# A minibinder against an OmpA-like domain

The target was an OmpA-like domain-containing protein from Flavobacteriaceae.

Target sequence: MYFDFDRYNIRKDAAVELAKILVAMEEYPEIVINIESHTDQRGSEEYNEILSAKRAASTRSWLIENGIAVERLTAKGYGESQPLINCNEGDCSDDDHQLNRRSVFLVQE

Starting binder sequence: MRRLFAIFKAFREAGYRVRFVFFDFGKGRSVLSLVDDKALIKAFRELLKGKRKYEITLRTRDGNILYILLEKDKNGNISVYFMLSKRKSR

Computed backbone of the complex, before any changes:
């Protein structure tokens, strides 16, 4: 899922992925989704926490604006605190950083 | 997908939660538009049968490879990773 560089606005090409999630949630009205956003470990922890929180919130707002009830969606940013590959103790490649930059949709119901 | 909800309920009853993981590939495409729903349903059913991992490889129209990994993790999640691999260097 893609955002504009160093931003939290939803790109139009990312809206295609969200549209598929939207259709699934419309088809299955019992589904609740937790939205989690993660950054790589470059930049400050505080900046990344704020960025990821805004990205998760923008994703949630898009779905709400497209008709999903607010209680069916949560959003949380984790910044760089839950890496798949820990880069703080060693050098990471661009590919390693890319693996840490991710959006997670957790299906709860 | 009318069957997907039944699959999620079956995993919940078995003690798993399903999550979808989308990596940020920079300028990219919607990876979900490339996925055959039947292939994904089959993959979930194989995990329900007892497999710990299931892999799907799809070729995109622009020559890249979409790699989809489904796995049971130790924390009680079924994780579905969508990874877009670049075409070989020229």
């Amino acid at each position: 899922m893609y955002f504009d560089f160093d931003r939290y606005n939803i790109r139009k090409d990312a809206a295609v992925e969200l549209a598929k999630i939207l259709v699934a949630m419309e088809e299955y009205p019992e589904i609740v989704i937790n939205i989690e956003s993660h950054t790589d470990q470059r930049g400050s922890e505080e900046y990344n926490e704020i960025l990821s929180a805004k990205r998760a919130a923008s994703t949630r707002s898009w779905l709400i604006e497209n008709g999903i009830a607010v209680e069916r969606l949560t959003a949380k940013g984790y910044g760089e605190s839950q890496p798949l590959i820990n880069c703080n103790e060693g050098d990471c490649s661009d590919d390693d950083h890319q693996l840490n930059r991710r959006s997670v949709f957790l299906v709860q119901e | 997908m009318r069957r997907l909800f039944a699959i999620f309920k079956a995993f919940r009853e078995a003690g798993y939660r399903v999550r979808f993981v989308f990596f940020d590939f920079g300028k990219g495409r919607s990876v979900l538009s490339l996925v055959d729903d039947k292939a994904l349903i089959k993959a979930f059913r194989e995990l329900l049968k007892g497999k710990r991992k299931y892999e799907i490889t799809l070729r995109t129209r622009d020559g890249n490879i979409l790699y989809i990994l489904l796995e049971k993790d130790k924390n009680g999640n079924i994780s579905v990773y969508f990874m877009l691999s670049k075409r070989k260097s020229r």

In the starting model, the binder's first strand ran alongside a target strand, with backbone hydrogen bonds joining binder Val18, Phe20 and Phe22 to target Val107, Phe105 and Ser103. At one end of this pairing, the binder's first helix met target Tyr28 and Val107. At the other, a binder loop reached target Gln98 and Arg101.

All structures and outcomes here were computed, and binding was never measured. Each candidate carried mutations in the best binder up to that point, called the parent.

## Phenylalanine 5 to histidine, arginine 17 to valine, aspartate 24 to tryptophan

Predicted binding was greatly reduced, and the starting design remained the parent. Binder Phe5 had rested on target Tyr28 and binder Arg17 on target Leu106, while binder Asp24 had hydrogen-bonded to target Gln98 and Arg101. The candidate could not be placed reliably, and no single mutation could be blamed.

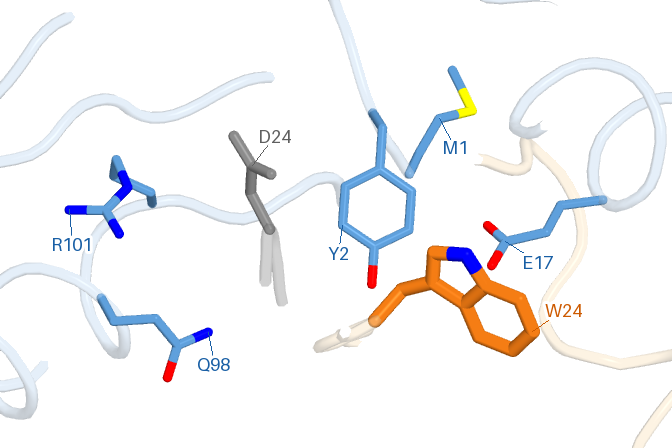
Aspartate 24 to tryptophan, overlaid on the parent's pose near target Gln98 and Arg101, with the old side chain gray, the new one orange and target residues blue. Throughout, dashed lines are the polar contacts of just the one model drawn; the text goes by what most predictions agree on, which may be fewer bonds.

## Arginine 12 to phenylalanine

This candidate came out far ahead in the prediction and became the parent. In the binder's first helix, arginine had only grazed target Gln108 and Glu109. Phenylalanine packed against both and also reached target Val107. The ring probably covered nonpolar surface at the end of the target strand better than a flexible, charged side chain could.

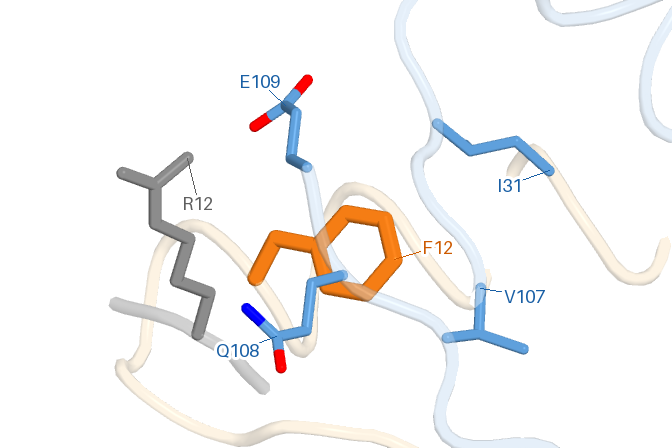
Arginine 12 to phenylalanine, with target Ile31, Val107, Gln108 and Glu109.

## Phenylalanine 25 to proline, isoleucine 78 to valine

The pair improved predicted binding, and both mutations were carried forward. In the binder loop, Phe25 had lain against target Gln98, whereas proline touched target Tyr2 and made a backbone hydrogen bond to target Arg101. Neighbouring binder Asp24 gained hydrogen bonds to target Phe3 and Arg101 while losing its bond to Gln98.

Proline restricts the backbone and may have favored a better-fitting loop. Binder position 78 made no lasting target contact, but its contribution was not separated.

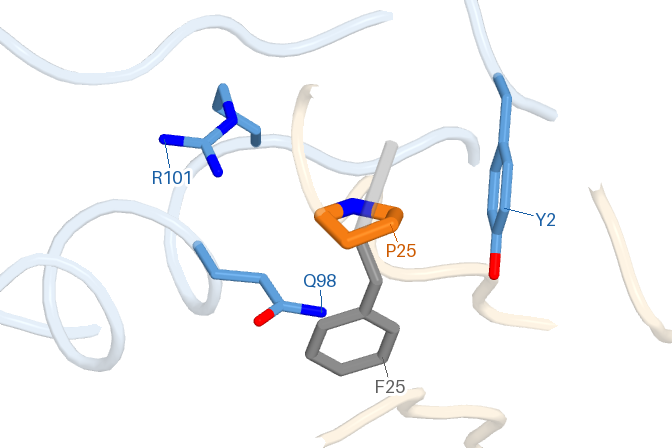
Phenylalanine 25 to proline, with target Tyr2, Gln98 and Arg101.

## Lysine 9 to leucine

The mutation was predicted to be severely damaging and was discarded. Lys9, in the binder's first helix, had only brushed target Tyr28, and the candidate yielded no dependable complex. So light a contact did not explain so large an effect.

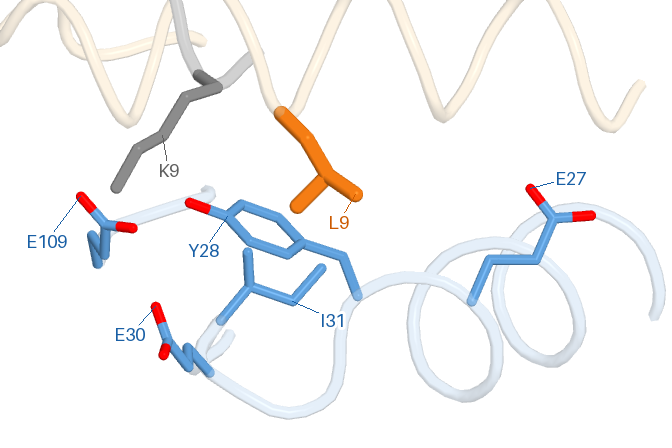
Lysine 9 to leucine, overlaid on the parent's pose near target Tyr28, Glu30 and Glu109.

## Arginine 29 to phenylalanine, aspartate 37 to glutamate, serine 79 to asparagine

Together these mutations were predicted to be advantageous, and the candidate became the parent. Arg29 in the binder loop had skimmed target Tyr2, Arg11 and Asp13, but none of the new residues touched the target consistently. The contacts left the gain unexplained.

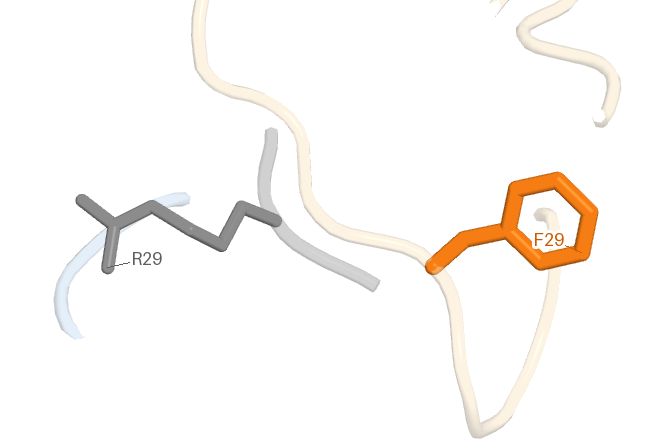
Arginine 29 to phenylalanine, with the parent overlaid on the new pose and no target residue near enough to draw.

## Serine 30 to glutamate

Predicted binding was reduced, so serine stayed. This binder loop residue had lightly touched target Asp13. Glutamate brought a negative charge close to that aspartate, making repulsion a likely cause. A new salt bridge between binder Lys9 and target Glu109 did not make up the loss.

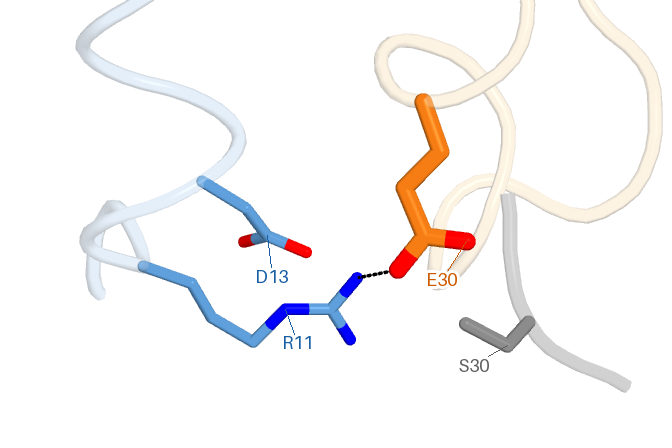
Serine 30 to glutamate near target Arg11 and Asp13, with the parent overlaid on the new pose.

## Serine 30 to aspartate

Predicted binding was essentially unchanged, and the parent was retained. Like serine, aspartate only grazed target Asp13, to which binder Phe29 gained a backbone hydrogen bond. Negative charge alone therefore did not explain the glutamate result. The longer side chain probably carried its charge closer to the target's.

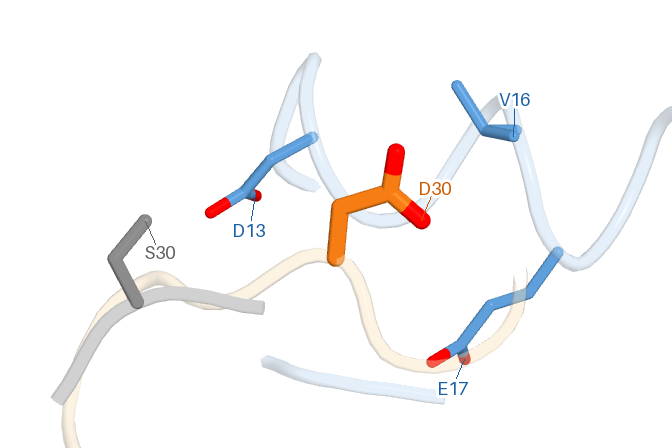
Serine 30 to aspartate near target Asp13, Val16 and Glu17, with the parent overlaid on the new pose.

## Phenylalanine 22 to tyrosine, aspartate 24 to arginine

This candidate fell far behind in the prediction and was dropped. Binder Phe22 had paired with target Ser103 and packed against target Phe105, while binder Asp24 had held target Arg101. No reliable arrangement emerged after mutation. The new arginine may have repelled Arg101, or the tyrosine hydroxyl may have suited a nonpolar contact poorly.

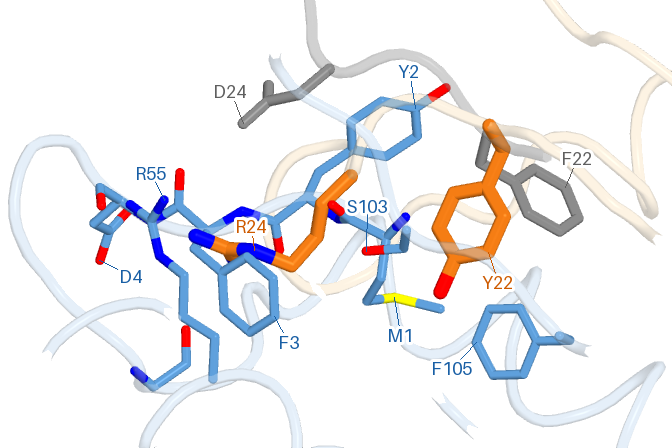
Phenylalanine 22 to tyrosine and aspartate 24 to arginine, overlaid on the parent's pose near target Tyr2, Phe3, Ser103 and Phe105.

## Alanine 6 to glycine, leucine 32 to alanine

These mutations were predicted to be tolerated, without benefit, and were not kept. Neither original residue had a persistent target contact. Binder Gly6 still had none, and binder Ala32 merely brushed target Asp13 and Glu17, so trimming these side chains apparently removed little of value.

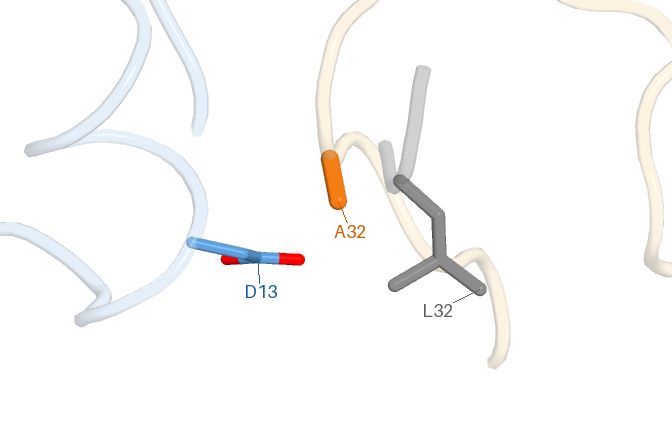
Leucine 32 to alanine, with target Asp13.

## Arginine 17 to lysine, valine 21 to alanine

The candidate came out behind in the prediction and was set aside. In the binder's first strand, Arg17 had lain against target Leu106 and Gln108, but lysine kept only Leu106. Binder Val21 had packed against target Arg102 and Val104, whereas alanine scarcely reached target Ser103 and Val104. Thinner packing along the strand probably mattered, although neither mutation was tested alone.

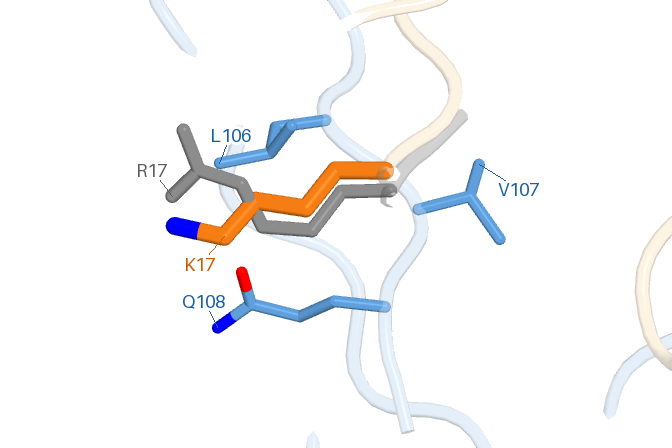
Arginine 17 to lysine, with target Leu106, Val107 and Gln108.

## Lysine 9 to leucine in a later parent

Predicted binding was reduced, less sharply than before, and lysine was retained. In this background both side chains packed against target Tyr28, so the contacts offered no clear reason. Lysine may better suit the acidic surroundings, which include target Glu109.

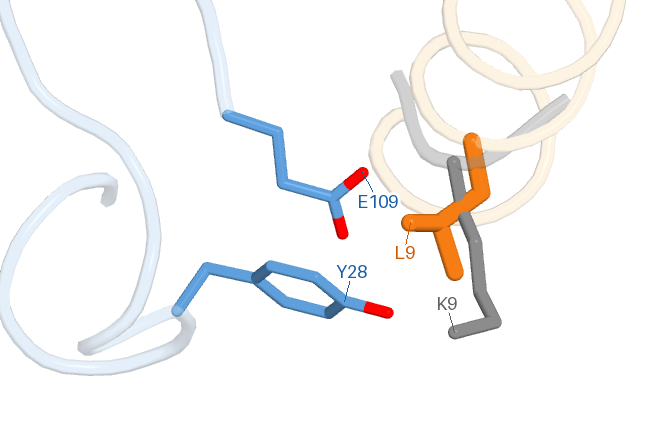
Lysine 9 to leucine, with target Tyr28 and Glu109.

## Phenylalanine 12 to lysine, glycine 26 to alanine

The pair was predicted to be highly damaging and was rejected. In this parent, binder Phe12 contacted target Tyr28, Ile31, Val107, Gln108 and Glu109, of which lysine kept only Glu109. Uncovering the hydrophobic patch was a plausible cause. However, binder position 26 also lost its faint contact with target Arg101 and may have shared responsibility.

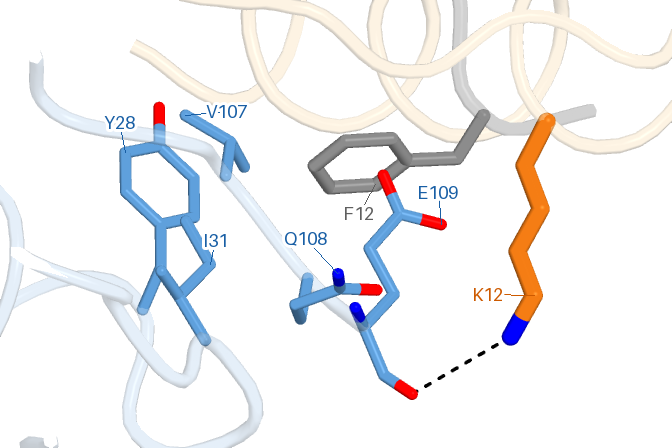
Phenylalanine 12 to lysine, with target Tyr28, Ile31, Val107 and Glu109.

## Alanine 6 to glycine

Alone, this mutation came out about level in the prediction and was not adopted. Alanine had made no lasting target contact, while glycine formed a backbone hydrogen bond to target Tyr28. Binder Phe12 lost its packing against the same tyrosine, perhaps offsetting the new bond.

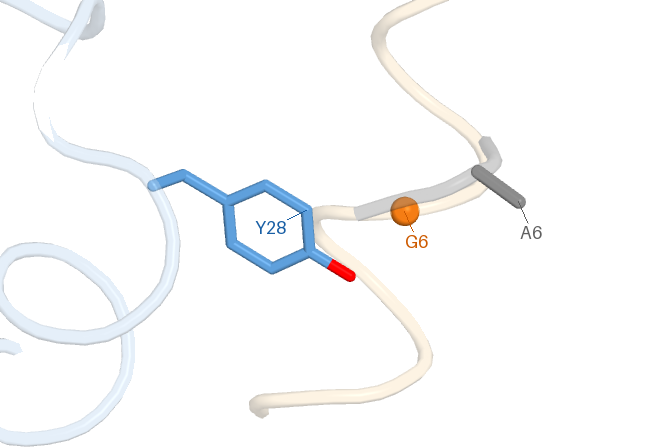
Alanine 6 to glycine, with target Tyr28.

## Alanine 6 to glycine, serine 30 to glutamate, asparagine 64 to aspartate

This combination reduced predicted binding, and the parent stood. Binder Gly6 again bonded to target Tyr28, binder Glu30 again approached target Asp13, and binder position 64 had no stable contact before or after. Given the earlier single mutations, glutamate was the likeliest cause.

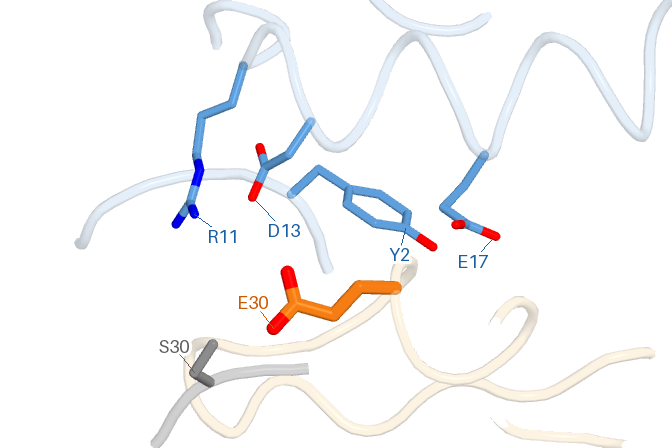
Serine 30 to glutamate near target Arg11, Asp13 and Glu17, with the parent overlaid on the new pose.

## Phenylalanine 12 to lysine, valine 18 to isoleucine

The candidate landed far behind in the prediction and was discarded. Like valine, binder Ile18 paired through its backbone with target Val107. Binder Lys12 formed a salt bridge to target Glu109 but gave up the ring's contacts with target Tyr28, Ile31, Val107 and Gln108. The charge pair apparently could not replace that packing, though a cost from isoleucine was not excluded.

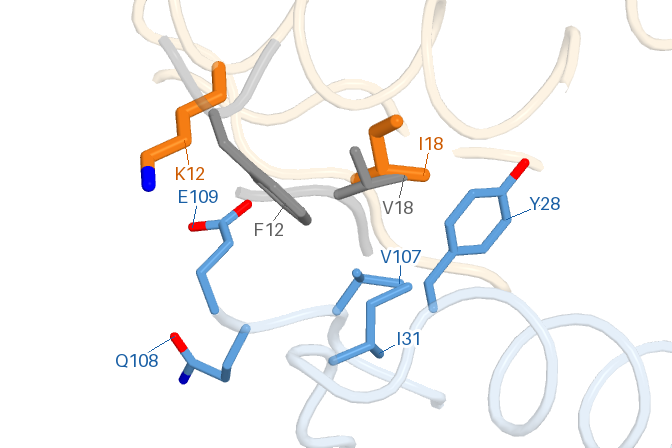
Phenylalanine 12 to lysine and valine 18 to isoleucine, with target Tyr28, Ile31, Val107 and Glu109.

## Aspartate 24 to alanine

Predicted binding was greatly reduced, and aspartate was kept. Binder Asp24 had packed against target Arg101 and made backbone hydrogen bonds to it. With alanine, the binder could not be positioned with confidence. Since alanine has the same backbone groups, the aspartate side chain probably mattered, by complementing the arginine's charge or shaping the loop.

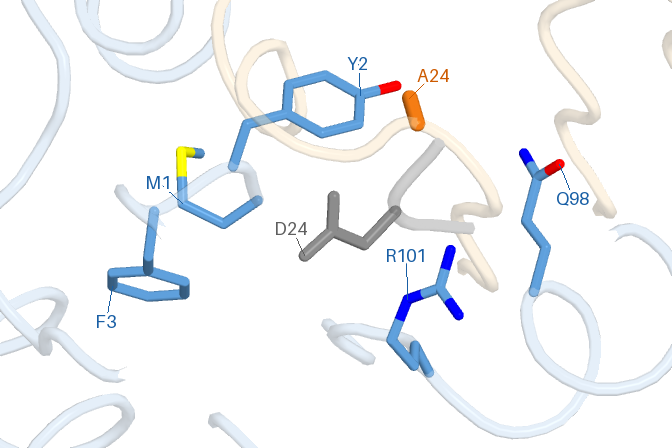
Aspartate 24 to alanine, overlaid on the parent's pose near target Phe3, Gln98 and Arg101.

## The final design

The best design came out far ahead of the start in the prediction, with a confidently modelled interface. It combined arginine 12 to phenylalanine, phenylalanine 25 to proline, arginine 29 to phenylalanine, aspartate 37 to glutamate, isoleucine 78 to valine and serine 79 to asparagine.

Final sequence: MRRLFAIFKAFFEAGYRVRFVFFDPGKGFSVLSLVDEKALIKAFRELLKGKRKYEITLRTRDGNILYILLEKDKNGNVNVYFMLSKRKSR

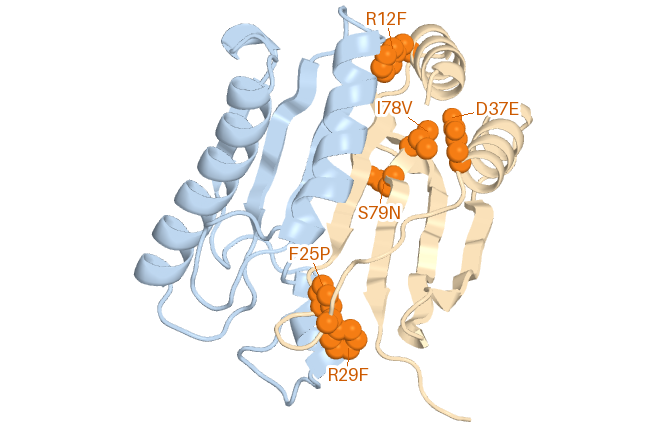
The final complex, with the target pale blue, the binder pale orange and side chains that differ from the start as orange spheres.

## What this target wants from a binder

The predictions favored a binder strand paired with target Ser103 to Val107 through binder Val18, Phe20 and Phe22. Binder Arg17, Arg19, Val21 and Phe23 added side-chain packing, and shrinking positions 17 and 21 together was unfavorable.

At one end of the strand, the predictions preferred an aromatic ring at binder position 12, covering target Tyr28, Ile31 and Val107. At the other, they preferred aspartate at binder position 24 beside target Arg101, possibly helped by proline at 25. Every candidate that replaced this aspartate fell far behind.

The predictions argued against arginine or lysine at binder position 12, leucine in place of binder Lys9, and glutamate at binder position 30 near target Asp13. Smaller side chains at binder positions 6 and 32 were tolerated but brought no predicted gain.